A nanobody against a MOSC domain-containing protein

The target was a MOSC domain-containing protein from Eubacteriales, or possibly one domain of it.

Target sequence: MWIVQGISKKKDDVWKNHQEIFLQTSKDENISLITSKGYDSLTQDIIKGFCHFKFKANFVIKGIDLEKITINTLLTIGDAVIKITEIEKKCHQQCPAFTKNHSCTLGQQIFFGKVVQEGLVKKGAKVNI

The binder was a 122-residue nanobody, numbered sequentially along its chain rather than by an antibody scheme.

Starting sequence: EVQLQASGGGFVQPGGSLRLSCAASGSISSLDMVGWFRQAPGKEREFVSAILMDRSGSSYYADSVKGRFTISRDNSKNTVYLQMNSLRAEDTATYYCAPIQDDFFFGTIKYWGQGTQVTVSS

Predicted structure:
Amino acid sequence: MWIVQGISKKKDDVWKNHQEIFLQTSKDENISLITSKGYDSLTQDIIKGFCHFKFKANFVIKGIDLEKITINTLLTIGDAVIKITEIEKKCHQQCPAFTKNHSCTLGQQIFFGKVVQEGLVKKGAKVNI
Amino acid sequence: EVQLQASGGGFVQPGGSLRLSCAASGSISSLDMVGWFRQAPGKEREFVSAILMDRSGSSYYADSVKGRFTISRDNSKNTVYLQMNSLRAEDTATYYCAPIQDDFFFGTIKYWGQGTQVTVSS
Repeated sequence: MWIVQGISKKKDDVWKNHQEIFLQTSKDENISLITSKGYDSLTQDIIKGFCHFKFKANFVIKGIDLEKITINTLLTIGDAVIKITEIEKKCHQQCPAFTKNHSCTLGQQIFFGKVVQEGLVKKGAKVNI
Repeated sequence: EVQLQASGGGFVQPGGSLRLSCAASGSISSLDMVGWFRQAPGKEREFVSAILMDRSGSSYYADSVKGRFTISRDNSKNTVYLQMNSLRAEDTATYYCAPIQDDFFFGTIKYWGQGTQVTVSS
């Protein structure tokens, strides 16, 4: 079961958590998504890189199977639909998370999309393909 | 497209200090993050420090420079700075500043500029 675990959006240059948001096709052209596994990594990794410094997710999705997600997949999230535009955030070659004793897999947990159907999304909402 | 140019390098003795400047061709407040990197001869370019261009202005440092280097910005001068204190021979490198952008293709930093040489030697 794939569910919305967390919702955040930037307002007044500050990221804020929400219990719900209404997605709009004209405003929400670059939605950032992360798995719950990736979200834990953002906060718990000892060796940090550029994703840890600056990546913010609009949605944290629990239980999602990324092997089923491809570019152009239509992801139903609550009452809205998001078309996936990027799978796996690409890493900078000079990212400090790439040390000789460590490789970072956080980017594999990050994906992006654009809203193609407007709708309300609440925490706990179902996510389907 | 904002391009960044590093300057302020020079020759300094161990224990000395230098301040590098990173001047932008456009508004630095339009960028996600600005980073300092360095490359010594025969070595790969490595991360030194970064600063978020949002209101938090959060800064980050490689372990090798933590406590010795300080990154800062001055939006009115459209410039990011790197204050380097307690310099060591291993800090000798060409220093570059570059934007670190959060777009679909940011897996590679595209525009490095010429950099500025820092040489630490007795």

The target site combined helical residues (Phe50, Cys51, Phe53, Lys54), strand residues (Val14, Glu86, Phe112) and loops (Asp12, Asp13 and the stretch from Glu88 to Pro96). All structures and binding effects were computed, not measured. Each candidate was made from, and compared with, the current lead, initially the starting nanobody.

Candidate 1. The mutations p.Phe106Tyr/p.Gly107Asp changed CDR3, where Phe106 had rested against target Lys89 and His92, and Gly107 had only grazed target residues 90 to 93. The prediction was enhanced binding, and this became the current lead. Tyr106 lay against target Lys90, while Asp107 met target Phe50 and formed salt bridges with Lys54 and Lys89. Binder Asp32 lost its bridge to Lys54, but CDR3 gained hydrogen bonds along the target loop. Adding a side chain at 107 plausibly helped, although neither mutation was tested alone.

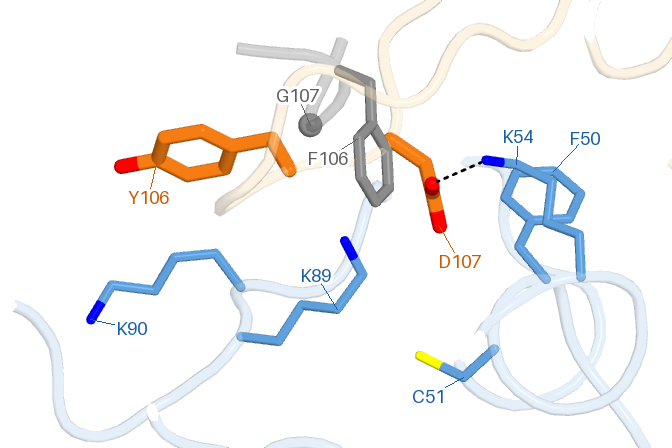
The p.Phe106Tyr/p.Gly107Asp site by target Phe50, Lys54, Lys89 and Lys90, with old side chains gray, new ones orange and target residues blue. Only one of the repeated predictions is pictured each time, with dashes for its possible hydrogen bonds; the description keeps to bonds found in a majority of the models.

Candidate 2. In p.Leu52Gln/p.Phe104Tyr, CDR2 Leu52 had brushed target Phe53 and Lys54, while CDR3 Phe104 had touched target Asn30 and made a backbone hydrogen bond to Lys89. Once both mutations were present, predicted affinity was far lower. No reliable pose emerged, so contacts could not explain the loss; a polar glutamine may have suited the leucine's surroundings poorly.

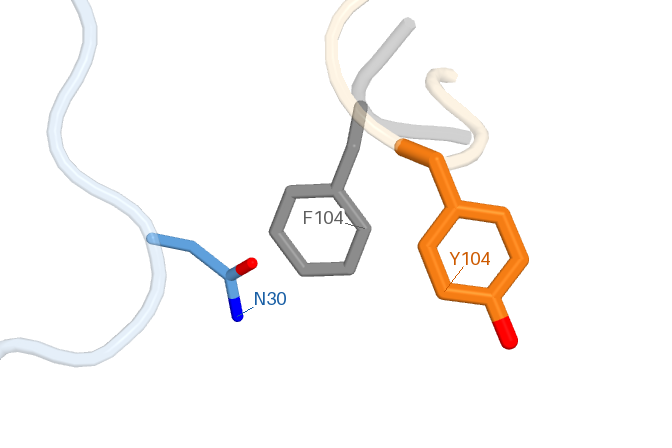
The p.Phe104Tyr mutation near target Asn30.

Candidate 3. The mutation p.Ile100Tyr replaced a CDR3 residue that had packed against target Phe50. The variant was expected to bind less avidly than the current lead. Tyr100 still reached Phe50, but binder Met33 and Asp107 lost interactions with target Lys54, while binder Asp32 regained its bridge. The larger ring probably disturbed its neighbours.

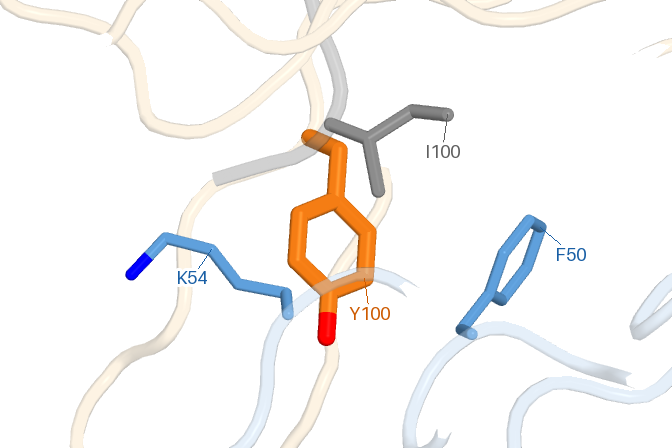
The p.Ile100Tyr mutation beside target Phe50 and Lys54.

Candidate 4. In p.Ile100Tyr/p.Phe105Thr, the same isoleucine was replaced along with CDR3 Phe105, which had covered target Glu86 and Phe112 and bonded backbone to backbone with Lys90. Following these mutations, the target was predicted to be bound far worse. Thr105 kept Glu86 and the backbone bond but lost Phe112, and binder Asp107 lost its hold on target Phe50 and Lys54. Since Tyr100 alone had cost less, the short, branched threonine apparently added to the damage.

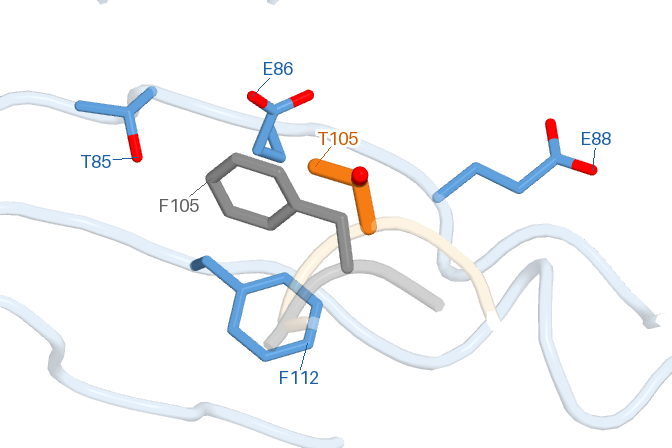
The p.Phe105Thr mutation near target Glu86 and Phe112.

Candidate 5. The pair p.Gln101Glu/p.Asp107Gly altered CDR3 Gln101, which had scarcely reached target Lys54, and Asp107, which had engaged target Phe50, Lys54 and Lys89. Computed affinity turned out lower. Glu101 only skimmed target His92, and Gly107 made a backbone bond with target Gln93, while binder residues 104 and 105 lost their hydrogen bonds to the target loop. Emptying position 107 was a likely cause, though Glu101 may have contributed.

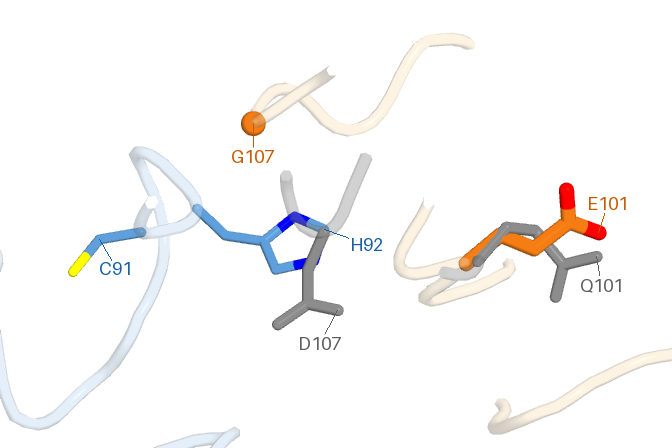
The p.Gln101Glu/p.Asp107Gly site near target Cys91 and His92.

Candidate 6. In p.Phe104Tyr/p.Ile109Asn, Phe104 had contacted target Asn30 and Lys89, and CDR3 Ile109 had leaned on target His92 and Gln94. Modelled binding was about unchanged. The pose shifted: Tyr104 found no stable partner, Asn109 hydrogen-bonded to His92, and binder Met33 and Asp107 left target Phe50. Gains and losses may have cancelled. Tolerance of Tyr104 here cast suspicion on Gln52 in candidate 2.

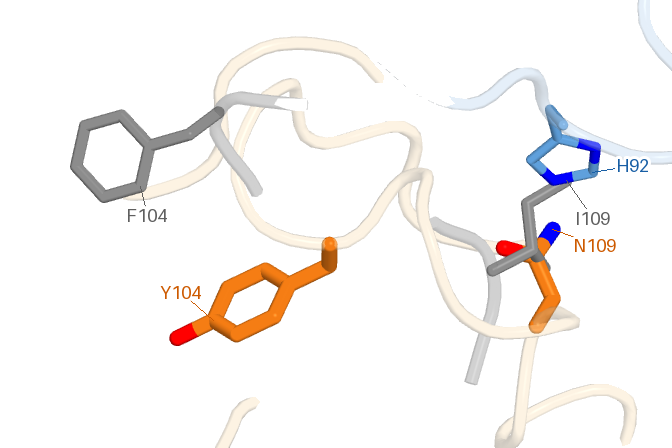
The p.Phe104Tyr/p.Ile109Asn site with target His92.

Candidate 7. The mutation p.Phe105Trp enlarged the ring lying on target Glu86 and Phe112. The prediction was essentially no effect on binding. Trp105 kept those contacts and the backbone bond to target Lys90, suggesting room for extra bulk but no reward for it.

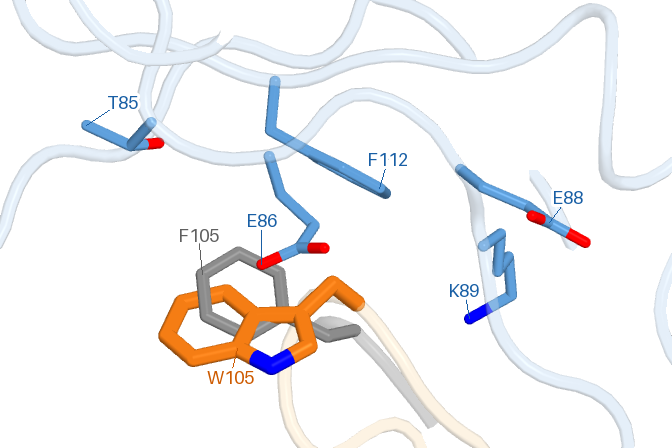
The p.Phe105Trp mutation beside target Glu86, Lys89 and Phe112.

Candidate 8. In p.Leu52Thr/p.Ile100Thr, Leu52 had lightly touched target Phe53 and Lys54, and Ile100 had sat against target Phe50. With both threonines in place, predicted affinity was far lower. The complex could not be modelled with confidence. Losing nonpolar surface near the target's aromatic rings was a plausible cause, but the two effects could not be separated.

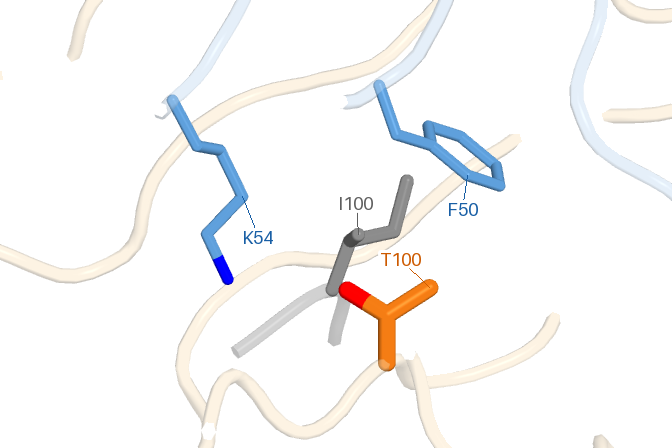
The p.Ile100Thr mutation near target Phe50 and Lys54.

Candidate 9. The pair p.Ile100Lys/p.Ile109Val replaced the isoleucines facing target Phe50 and target His92 and Gln94, respectively. The variant was expected to bind far less avidly than the current lead. No dependable pose was found. A positive charge beside Phe50 and near target Lys54 seemed more suspect than the conservative valine, though neither was isolated.

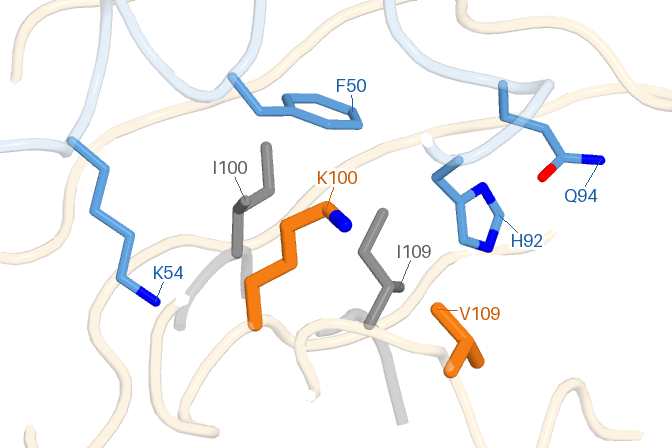
The p.Ile100Lys/p.Ile109Val site with target Phe50, Lys54, His92 and Gln94.

Candidate 10. In p.Tyr106Phe/p.Asp107Thr, Tyr106 had lain on target Lys90, and Asp107 had touched target Phe50 while bridging to Lys54 and Lys89. Following these mutations, the target was predicted to be bound about as well as before. Phe106 retained Lys90, and Thr107 retained Phe50 without the salt bridges. This suggested that packing at 107 mattered more than charge, and that the hydroxyl at 106 was dispensable.

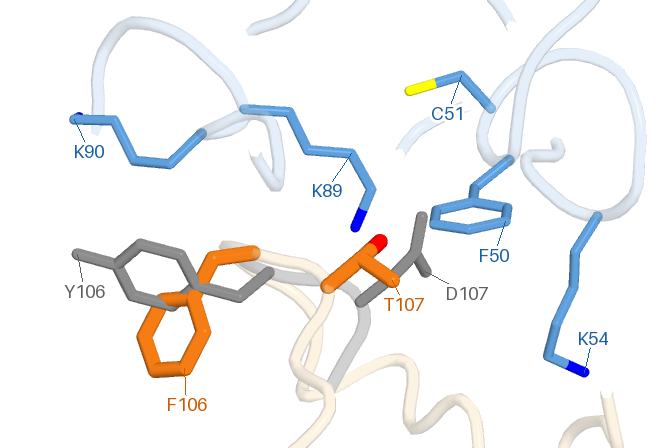
The p.Tyr106Phe/p.Asp107Thr site by target Phe50, Lys54, Lys89 and Lys90.

Candidate 11. The pair p.Asp32Glu/p.Phe105Asn changed CDR1 Asp32, only marginally in contact with target Lys54, and Phe105, which had covered target Glu86 and Phe112. Computed affinity turned out higher, and this became the current lead, retaining Tyr106 and Asp107. The longer Glu32 formed a salt bridge with Lys54. Asn105 hydrogen-bonded to Glu86, still touched Phe112, and made a backbone bond to target Lys89, which binder Phe104 gave up. Either new polar pairing could have supplied the gain.

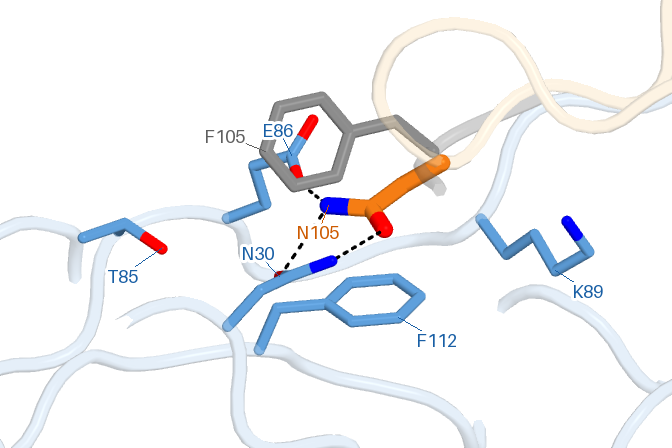
The p.Phe105Asn mutation beside target Glu86, Lys89 and Phe112.

Candidate 12. In p.Tyr106Asn/p.Asp107Ser, smaller residues replaced the ring on target Lys90 and the carboxylate by target Phe50, Lys54 and Lys89. Modelled binding was impaired. Asn106 merely grazed target His92, and Ser107 made a backbone hydrogen bond to it. Unlike threonine, serine did not reach Phe50, so lost packing at one or both positions probably mattered.

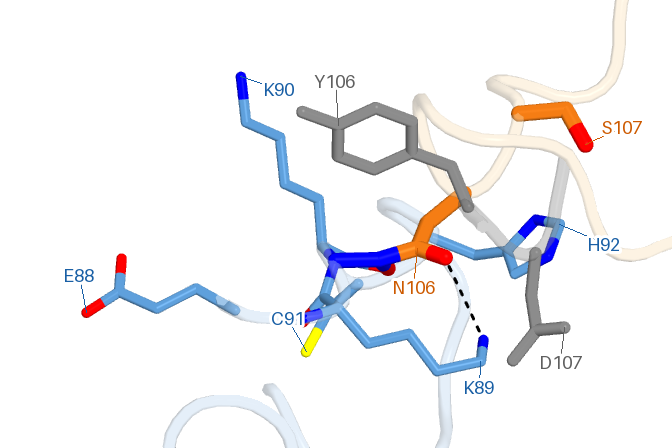
The p.Tyr106Asn/p.Asp107Ser site along target Lys89, Lys90 and His92.

Candidate 13. The mutation p.Arg55Val removed a CDR2 side chain that had hydrogen-bonded to the backbone of target Asp12. The prediction was little or no effect on binding. Val55 made no persistent contact, implying that this peripheral bond had contributed little.

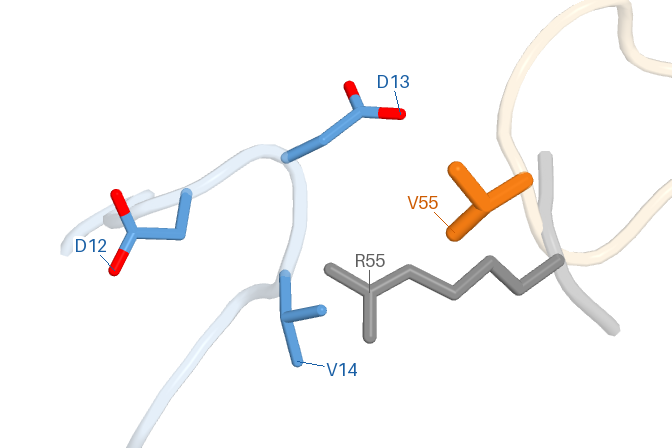
The p.Arg55Val mutation near target Asp12, Asp13 and Val14.

Candidate 14. In p.Asn105Arg/p.Tyr106Glu, Asn105 had engaged target Glu86, Lys89 and Phe112, and Tyr106 had rested on target Lys90. Once both charges were introduced, predicted affinity was lower. Arg105 formed a salt bridge with Glu86 but lost the other partners, and Glu106 hardly touched target His92. The new ion pair apparently could not repay the lost fit.

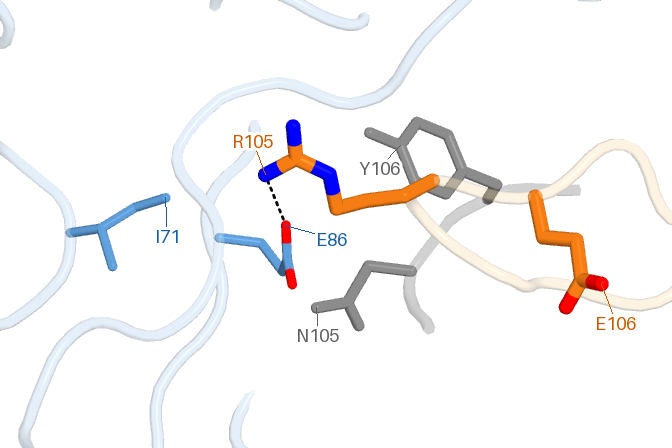
The p.Asn105Arg/p.Tyr106Glu site with target Ile71 and Glu86.

Candidate 15. The mutation p.Asp107Phe replaced the acid that had touched target Phe50 and bridged to Lys54 and Lys89. The variant was expected to bind more avidly, and it became the current lead. Phe107 packed against target Phe50, Cys51, Lys54 and Lys89, although its own salt bridges and that of binder Glu32 disappeared. Lysines have long nonpolar stems, and covering these together with Phe50 evidently outweighed pairing with their charges.

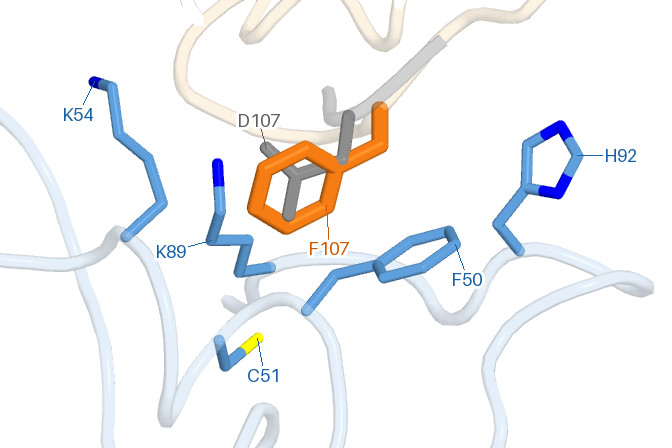
The p.Asp107Phe mutation among target Phe50, Cys51, Lys54 and Lys89.

Candidate 16. The mutation p.Asn105Asp altered a residue that had hydrogen-bonded to target Glu86, touched Phe112 and paired with the backbone of Lys90. Following it, the target was predicted to be bound about as well as by the current lead. Asp105 kept the packing and backbone bond and gained a salt bridge with Lys90, but sat close to the like-charged Glu86. Attraction and repulsion probably balanced.

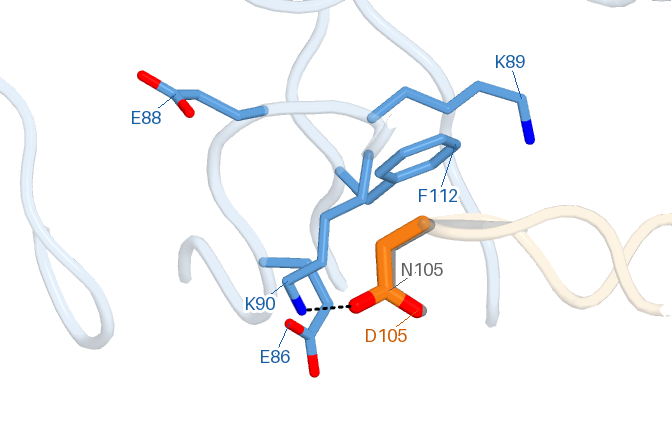
The p.Asn105Asp mutation beside target Glu86, Lys90 and Phe112.

Candidate 17. In p.Ile100Trp/p.Asp102Trp, Ile100 had packed against target Phe50, and CDR3 Asp102 had formed salt bridges with target Lys54 and Lys89. Computed affinity turned out far lower. No credible pose remained to inspect; crowding, loss of the acid, or both may have been responsible.

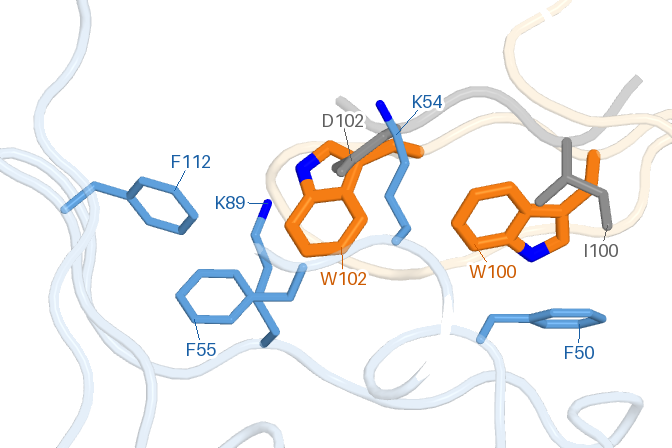
The p.Ile100Trp/p.Asp102Trp site near target Phe50, Lys54 and Lys89.

The best design was candidate 15, carrying p.Asp32Glu/p.Phe105Asn/p.Phe106Tyr/p.Gly107Phe relative to the start. It was predicted to bind far better than the starting nanobody, with a confidently modelled interface.

Final sequence: EVQLQASGGGFVQPGGSLRLSCAASGSISSLEMVGWFRQAPGKEREFVSAILMDRSGSSYYADSVKGRFTISRDNSKNTVYLQMNSLRAEDTATYYCAPIQDDFNYFTIKYWGQGTQVTVSS

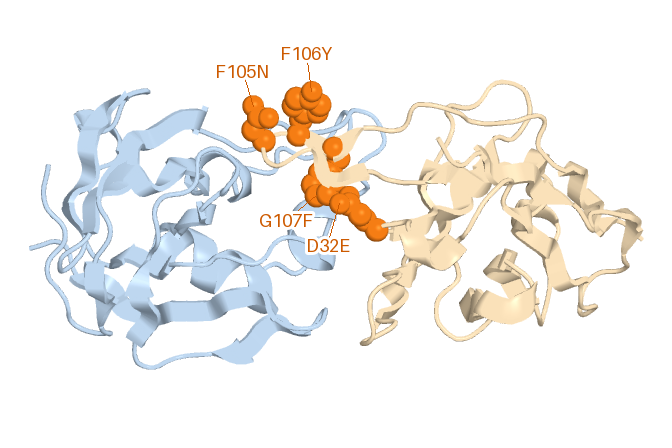
The whole final complex, with the target pale blue, the binder pale orange and side chains differing from the start as orange spheres.

The predictions favored nonpolar cover over target Phe50, Phe53 and the stem of Lys54. Binder Met33, Phe37, Phe47 and Tyr60 supplied much of it and were never varied. Phenylalanine at binder 107 gave the clearest single gain. Ile100 and Leu52 appeared worth keeping, since every candidate replacing either fared worse, though only Tyr100 was tested alone. Binder Asp102 supplied the charge for target Lys54 and Lys89.

Binder 105 accepted aromatic or small polar residues that reached both target Glu86 and Phe112, and leading designs kept a ring at 106, whereas Arg55 appeared expendable. The predictions argued against bulky, polar or charged residues at 100, against glycine or serine at 107, and against giving up close packing for a salt bridge.